# Changing an antibody Fv against neurofascin

The target is a fibronectin type-III domain of human neurofascin: RPRDLELTDLAERSVRLTWIPGDANNSPITDYVVQFEEDQFQPGVWHDHSKYPGSVNSAVLRLSPYVNYQFRVIAINEVGSSHPSLPSERYRTSGA

The starting binder is an antibody Fv: VH: EVQLVESGGGLIQPGGSLRLSCAASGLTFDFYGMSWVRQAPGKGLEWVSVLYKADITNYAGSVKGRFTISRDNSKNTLYLQMNSLRAEDTAVYYCAREPPKSGLDVWGQGTTVTVSS VL: DIQMTQSPSSLSASVGDRVTITCRASQSVSNLLNWYQQKPGKAPKLLIYAASSLQSGVPSRFSGSGSGTDFTLTISSLQPEDFATYYCQQDYSSFPFTFGPGTKVDIK

In silico complex, binder last:
């Protein structure tokens, strides 16, 4: 499973998420699903944000204003999906 | 099921005003951004305005100062107040939903505004 | 403002053809590039977001690729219902969001 999530390039409406891929368990990772959680409207509920090829470990995420985000990443291979990563730190977007 | 329905279009003289409405069902405005996008006859798509929670708004330069986006949460309805209309504002106006990720994932069918003398 | 261009402006193709449409941004938009399909008299429909993420309910024959300034929409085997105009759109810039001029796909 992915680990060590890091947020960089913090901007009003975007952030770069970087993660360290986990072990492939003898089956190559085909995709990553990035999920988000916000603590105002549906706290504790995780939503799909975007999906990326298994060859990448970084992506720029577009964000809505005035949302307090945290993220997690799920690895997908031909067998199924991993357990989610530990959540990232929170990032609260400002108004734009 | 999420549904967006625009209304309020029509024929108006230059300098006139119209208010467009977008009735939403199956969503709350606070979770989603709401945009107006227009398309002049035979032309491409042009983003016009967006509204996010806490009444955060933005406008295309061509409409800034003349158009005002707003909402009425009790009616679950988005509005576009268009003042000082010009011939180049003639278009089909769509409302569209922006999830807290990317892309305008739900669109209404559009309402037509024609500005001519 | 970030200007978007598309190539070709139009093309004619037959059912079953592989179709490739390109989109170029005047400056990097990272992976924040969306693709829409629009049929005459209808509202646009989101196909691809974040360069390569397929929208729910969109057939798998549609795919997107690219990052930075150069992006591609591919239809692997064109179907009768795919004759439409396709728009790219960047939402990397705070504002304005900008659309490409469109690529019309017609029956050969």
């Amino acid at each position: 499973r992915p680990r060590d999530l890091e947020l960089t390039d913090l901007a009003e409406r975007s952030v770069r998420l970087t993660w360290i891929p986990g072990d492939a368990n003898n089956s190559p990772i085909t995709d990553y699903v990035v999920q988000f959680e916000e603590d105002q409207f549906q706290p504790g509920v995780w939503h799909d944000h975007s999906k990326y090829p298994g060859s990448v470990n970084s992506a720029v995420l577009r964000l809505s204003p005035y949302v307090n985000y945290q993220f997690r990443v799920i690895a997908i291979n031909e067998v199924g999906s991993s357990h989610p990563s530990l959540p990232s730190e929170r990032y609260r977007t400002s108004g734009a | 099921e999420v549904q967006l329905v625009e209304s309020g279009g029509g024929l108006i003289q230059p300098g006139g005003s119209l208010r467009l409405s977008c009735a939403a069902s199956g969503l709350t405005f606070d979770f989603y951004g709401m945009s107006w996008v227009r398309q002049a006859p035979g032309k491409g798509l042009e983003w016009v305005s967006v509204l996010y929670k806490a009444d955060i708004t933005n406008y295309a330069g061509s409409v800034k100062g003349r158009f005002t986006i707003s909402r009425d949460n009790s009616k679950n309805t988005l509005y576009l107040q268009m003042n000082s209309l010009r011939a180049e504002d003639t278009a089909v106006y769509y409302c569209a939903r922006e999830p807290p990720k990317s892309g305008l994932d739900v669109w209404g069918q559009g309402t037509t505004v024609t500005v001519s003398s | 403002d970030i200007q978007m261009t598309q190539s070709p402006s139009s093309l004619s193709a037959s059912v079953g053809d592989r179709v490739t449409i390109t989109c170029r941004a005047s400056q990097s938009v990272s992976n924040l590039l969306n693709w829409y399909q629009q049929k005459p008299g209808k509202a646009p429909k989101l196909l691809i977001y974040a360069a390569s993420s397929l929208q729910s309910g969109v057939p798998s024959r549609f795919s997107g690729s690219g990052s930075g300034t150069d992006f591609t929409l591919t239809i692997s085997s064109l179907q009768p219902e795919d004759f439409a105009t396709y728009y790219c759109q960047q939402d990397y810039s705070s504002f304005p969001f900008t659309f490409g001029p469109g690529t019309k796909v017609d029956i050969k």

Binder residues are marked HC (heavy chain) or LC (light chain) and numbered sequentially along each chain. Unmarked residues belong to the target.

The site combines β-strands and loops. In the starting complex, target R13 and R62 form salt bridges with HC E98, and R62 also pairs with LC D91. HC CDR-H1 and CDR-H2 lie against a largely nonpolar surface that includes F41, P65 and Y66, while CDR-H3 reaches F36 and H49.

All structures and binding changes here come from a computational model that assesses predicted interfaces, and none is measured. Each mutant is built on and compared with the template, the best design so far.

## HC K53Y/K101R

Binding is evaluated for HC K53Y/K101R, which is predicted neither to help nor to hurt. In CDR-H2, tyrosine keeps the lysine's hydrogen bond to Q40 and its packing on F41 and Y66, trading a bond to the Y66 backbone for packing on Q40. In CDR-H3, arginine rests on H49 as lysine does. The new side chains seem to do much the same jobs, and the template stays.

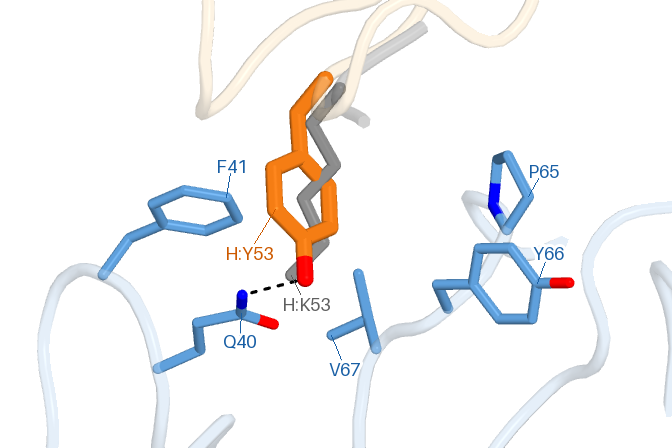
HC K53Y near target Q40, F41 and Y66, with the old side chain gray, the new one orange and target residues blue. Only one of the repeated predictions is pictured each time, with dashes for its possible hydrogen bonds; only those that persist from model to model count as bonds in the text.

## HC Y52I/LC N31Y

The HC Y52I/LC N31Y mutant is predicted to bind less tightly than the template. HC Y52 ordinarily hydrogen-bonds to R13 and R62 and packs on R13 and P65, while LC N31, in CDR-L1, bonds to the V60 backbone. Isoleucine has neither the ring nor the hydroxyl of tyrosine, which may matter. However, the mutant cannot be placed reliably, and the two effects cannot be separated. Neither change is kept.

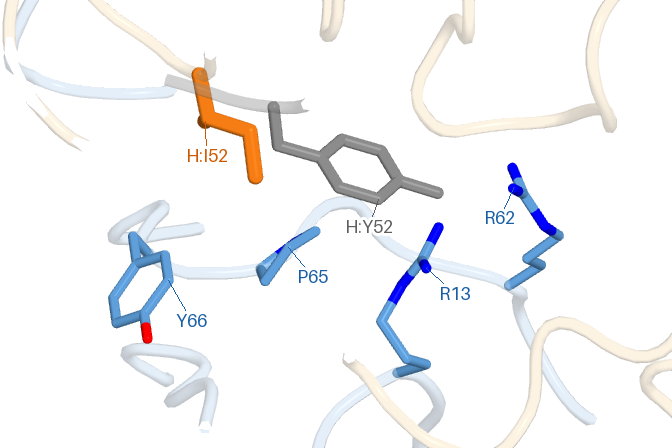
HC Y52I beside target R13, R62, P65 and Y66.

## LC Y92F

With LC Y92F, binding is expected to stay level with the template. This CDR-L3 change removes only a hydroxyl, and neither ring makes a consistent target contact, so there is apparently little to gain or lose. Tyrosine stays.

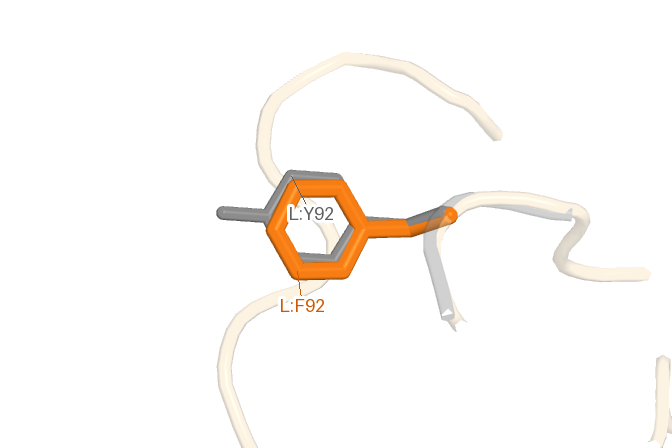
LC Y92F, with no target residue close enough to be drawn.

## HC G33D/A54V

Predicted affinity after HC G33D/A54V improves. In CDR-H1, glycine has no lasting contact, whereas aspartate grazes S64 and P65. In CDR-H2, alanine only brushes Y66, but the larger valine packs on both F41 and Y66, a natural match between a branched hydrocarbon and aromatic rings.

The pose also shifts. HC Y52 gains packing on Y66, and the backbones of HC P99 and HC P100 hydrogen-bond to R62. Meanwhile HC I56 leaves P65, LC L32 leaves V60, and LC D91 loses its backbone bond to R62. The gain belongs to the pair and may owe much to this rearrangement. This mutant becomes the template.

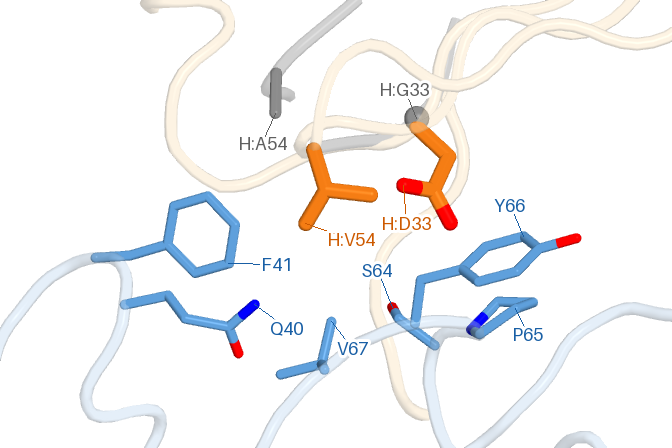
HC G33D/A54V near target F41, S64, P65 and Y66, with the old binder laid onto the new pose.

## LC N31S/S94R/F97V

Modelled with the target, LC N31S/S94R/F97V seems no different as a binder. LC position 31 skims V60 either way. In CDR-L3, serine hydrogen-bonds to E12, while its arginine replacement forms a salt bridge there, bonds to the backbones of target E12 and S94, and packs on P65. Valine, however, loses the phenylalanine's contact with R13. Gains and losses may cancel, and the template is retained.

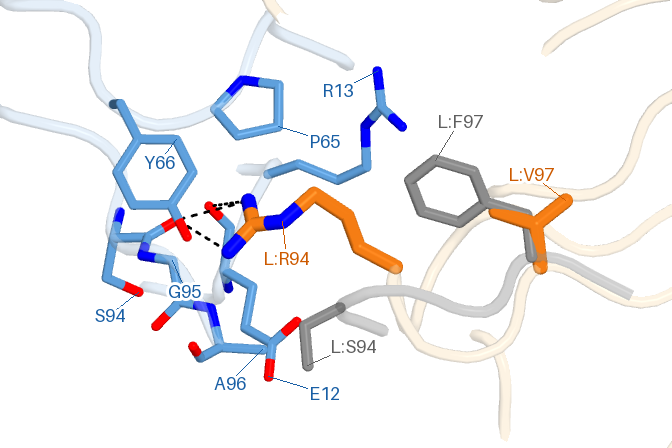
LC S94R/F97V among target E12, R13, P65 and S94.

## HC D33E/V54A/K101E

If the binder acquires HC D33E/V54A/K101E, the complex is predicted to be less stable. The longer acid at HC position 33 makes a salt bridge with R13 and a hydrogen bond to S64. But alanine gives up valine's packing on Y66, and HC E101, though still on H49, reverses the local charge. The template's salt bridges from HC K53 to E38 and from HC E98 to R13 also disappear. A new ion pair need not pay for disruption elsewhere, and the mutant is dropped.

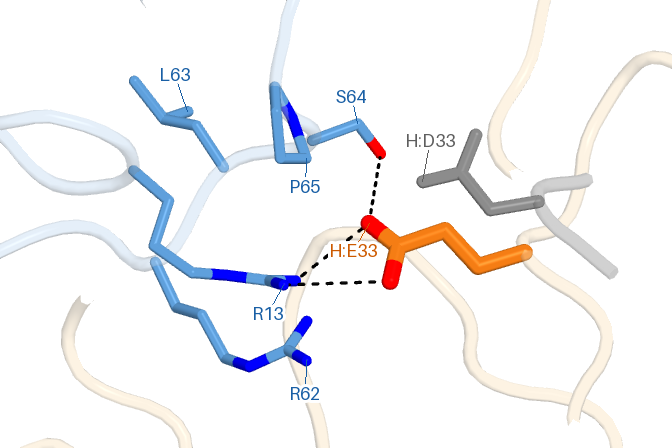
HC D33E near target R13, R62 and S64.

## HC E98D/S102D/LC S93N

Evaluating HC E98D/S102D/LC S93N predicts no real change in binding. The shorter acid at HC position 98 keeps the salt bridge to R62 but no longer reaches R13. HC D102 packs on R62 in place of serine's backbone bond, and LC N93 trades a glancing contact with E12 for a hydrogen bond to S14. In this combination at least, the R13 bridge appears dispensable. The template stands.

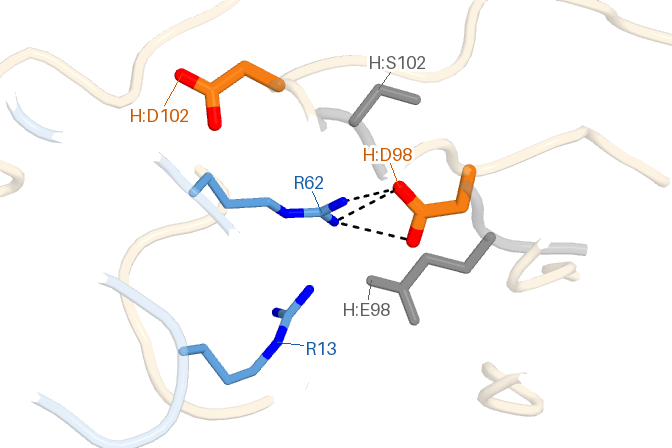
HC E98D/S102D beside target R13 and R62.

## HC E98W/LC S30I

The HC E98W/LC S30I mutant is predicted to bind far less tightly than the template. LC S30 has only marginal contact with V60, whereas HC E98 pairs with both R13 and R62. Tryptophan puts a bulky neutral ring where those arginines meet an acid. That is the likelier cause, although the change is not isolated and no dependable pose emerges. Both changes are discarded.

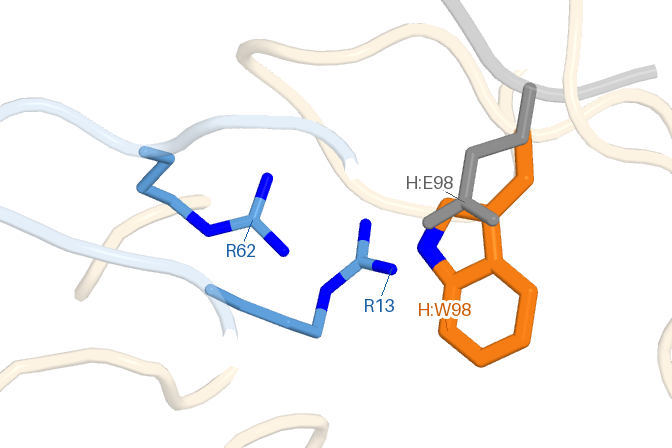
HC E98W facing target R13 and R62.

## HC Y52I

With HC Y52I alone, binding is expected to decrease. In the current template, this CDR-H2 tyrosine packs on P65 and Y66. A broad, flat ring suits proline and aromatic neighbours, and the smaller, branched isoleucine probably covers them poorly, though its position in the complex is uncertain. The change is unfavorable even without LC N31Y, so tyrosine stays.

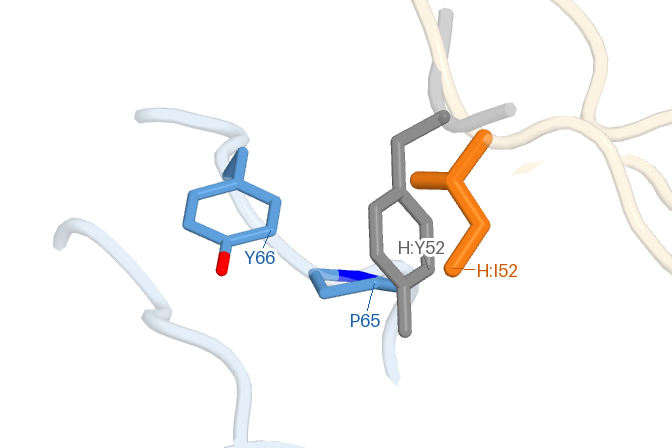
HC Y52I next to target P65 and Y66.

## HC V54E/LC D91S

Predicted affinity after HC V54E/LC D91S is reduced. Glutamate keeps contact with F41 but loses Y66, and it brings a charge to an aromatic surface. In CDR-L3, serine cannot replace aspartate's salt bridge and hardly reaches R62. HC Y52 moves from Y66 toward R13 and A96, and the bridges from HC K53 to E38 and HC E98 to R13 are lost. Either change could be responsible, and neither is kept.

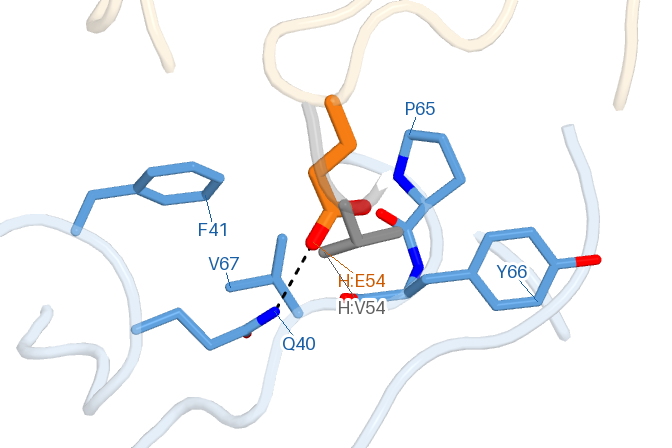
HC V54E near target F41, P65 and Y66.

## HC D33L/K53Y/P100N

Modelled with the target, HC D33L/K53Y/P100N appears to be a weaker binder. Its pose is too uncertain to read. In the template, HC D33 lies lightly against S64 and P65, HC K53 pairs with E38, and HC P100 packs on F36 and bonds to R62 through its backbone. Tyrosine at HC position 53 seems tolerated in the starting pose, but here it would forfeit a salt bridge. The other changes may contribute as well, and the template is unchanged.

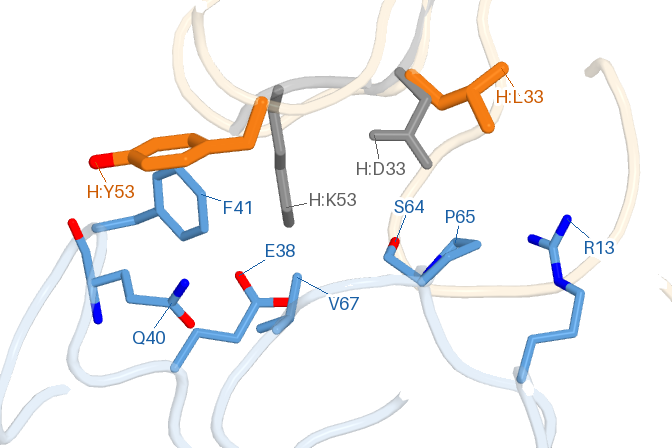
HC D33L/K53Y near target E38, F41, S64 and P65, with the mutant laid onto the template's pose.

## HC P100S

If the binder acquires HC P100S, the complex is predicted to be more stable. Serine preserves proline's packing on F36 and backbone bond to R62, and adds hydrogen bonds to E38 and S64. HC F31 also gains packing on F41 and LC N31 on V60, while LC S94 leaves G95. This single change earns the credit, probably because a small hydroxyl reaches polar partners that proline's side chain cannot bond to. It is carried into the template.

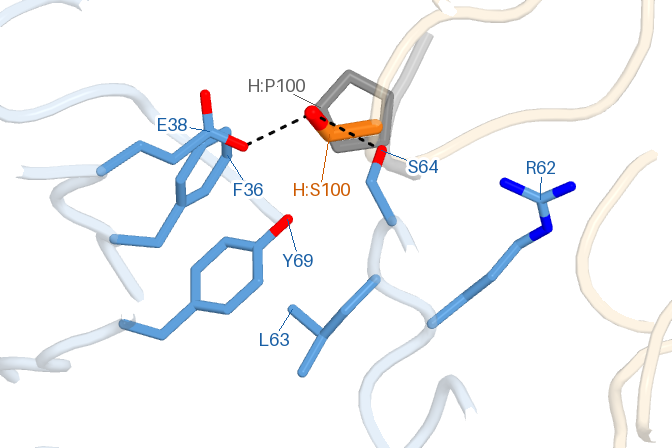
HC P100S among target F36, E38, R62 and S64.

## HC D30Y/K101N/S102R

Binding is evaluated for HC D30Y/K101N/S102R, which is predicted to help. In CDR-H1, an aspartate that scarcely meets F41 becomes a tyrosine that packs on it. HC N101 retains lysine's packing on H49 and adds a hydrogen bond to its backbone. HC R102 makes the same backbone bond to R62 as serine, so the contacts reveal no role for its side chain. Aromatic packing and the amide bond plausibly help, but neither is isolated. All three changes enter the template.

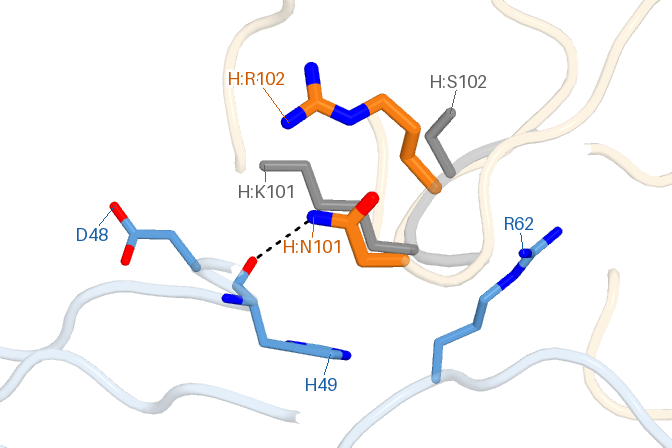
HC K101N/S102R near target D48, H49 and R62.

## HC F31H/I56F/N101D

The HC F31H/I56F/N101D mutant is predicted to bind much less tightly than the template. Histidine keeps phenylalanine's contact with Q42 but loses F41, and neighbouring HC Y30 loses F41 too. HC F56 packs on Y66 as isoleucine does. HC D101 stays on H49 without the backbone bond and places an acid near D48. Weaker aromatic packing and charge repulsion are both possible causes. The mutant is set aside.

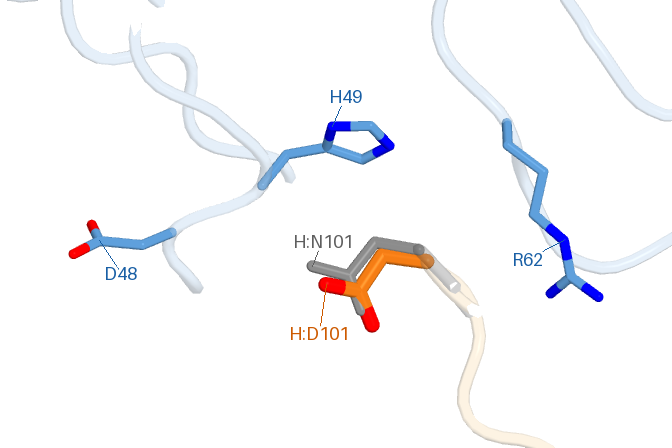
HC N101D near target D48, H49 and R62.

## HC K53D/LC D91G

With HC K53D/LC D91G, binding is expected to fall sharply. Both changes remove a salt bridge partner: aspartate replaces the lysine facing E38 with a like charge, and glycine takes away an acid facing R62. Lost charge complementarity is a reasonable inference, but the model finds no trustworthy arrangement for the complex. The template stays.

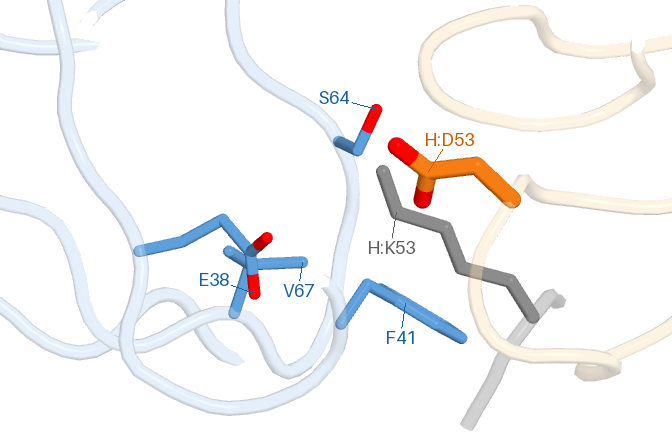
HC K53D near target E38, F41 and S64.

## The resulting design

The best design carries HC D30Y/G33D/A54V/P100S/K101N/S102R with the original LC: VH: EVQLVESGGGLIQPGGSLRLSCAASGLTFYFYDMSWVRQAPGKGLEWVSVLYKVDITNYAGSVKGRFTISRDNSKNTLYLQMNSLRAEDTAVYYCAREPSNRGLDVWGQGTTVTVSS VL: DIQMTQSPSSLSASVGDRVTITCRASQSVSNLLNWYQQKPGKAPKLLIYAASSLQSGVPSRFSGSGSGTDFTLTISSLQPEDFATYYCQQDYSSFPFTFGPGTKVDIK

It is predicted to bind far better than the starting Fv, and its modelled interface is moderately confident.

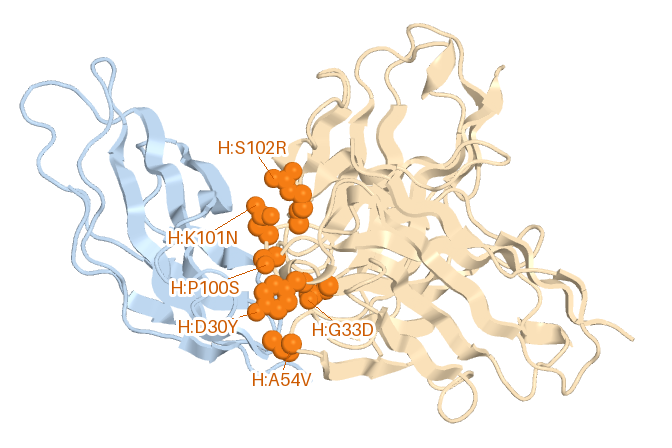
The whole final complex, with the target pale blue, the binder pale orange and side chains that differ from the start as orange spheres.

## What this target wants

The predictions favor complementary charges at the polar centre of the site. Target R62 is met by acids at HC position 98 and LC position 91 and by the CDR-H3 backbone, with HC E98 also reaching R13. Target E38 pairs with HC K53 and takes a hydrogen bond from the small HC S100. HC D33 bonds to S64 in the final model, and the neutral amide of HC N101 suits the H49 backbone.

On the surface formed by F41, P65 and Y66, the predictions favor aromatic and nonpolar side chains: HC Y30, HC F31, HC Y52, HC V54 and HC I56.

They argue against replacing HC Y52 with isoleucine. Less certainly, because these changes occur only in combinations, they disfavor removing the acids facing R62, putting acids at HC positions 53, 54 or 101, and weakening the packing on F41 and Y66.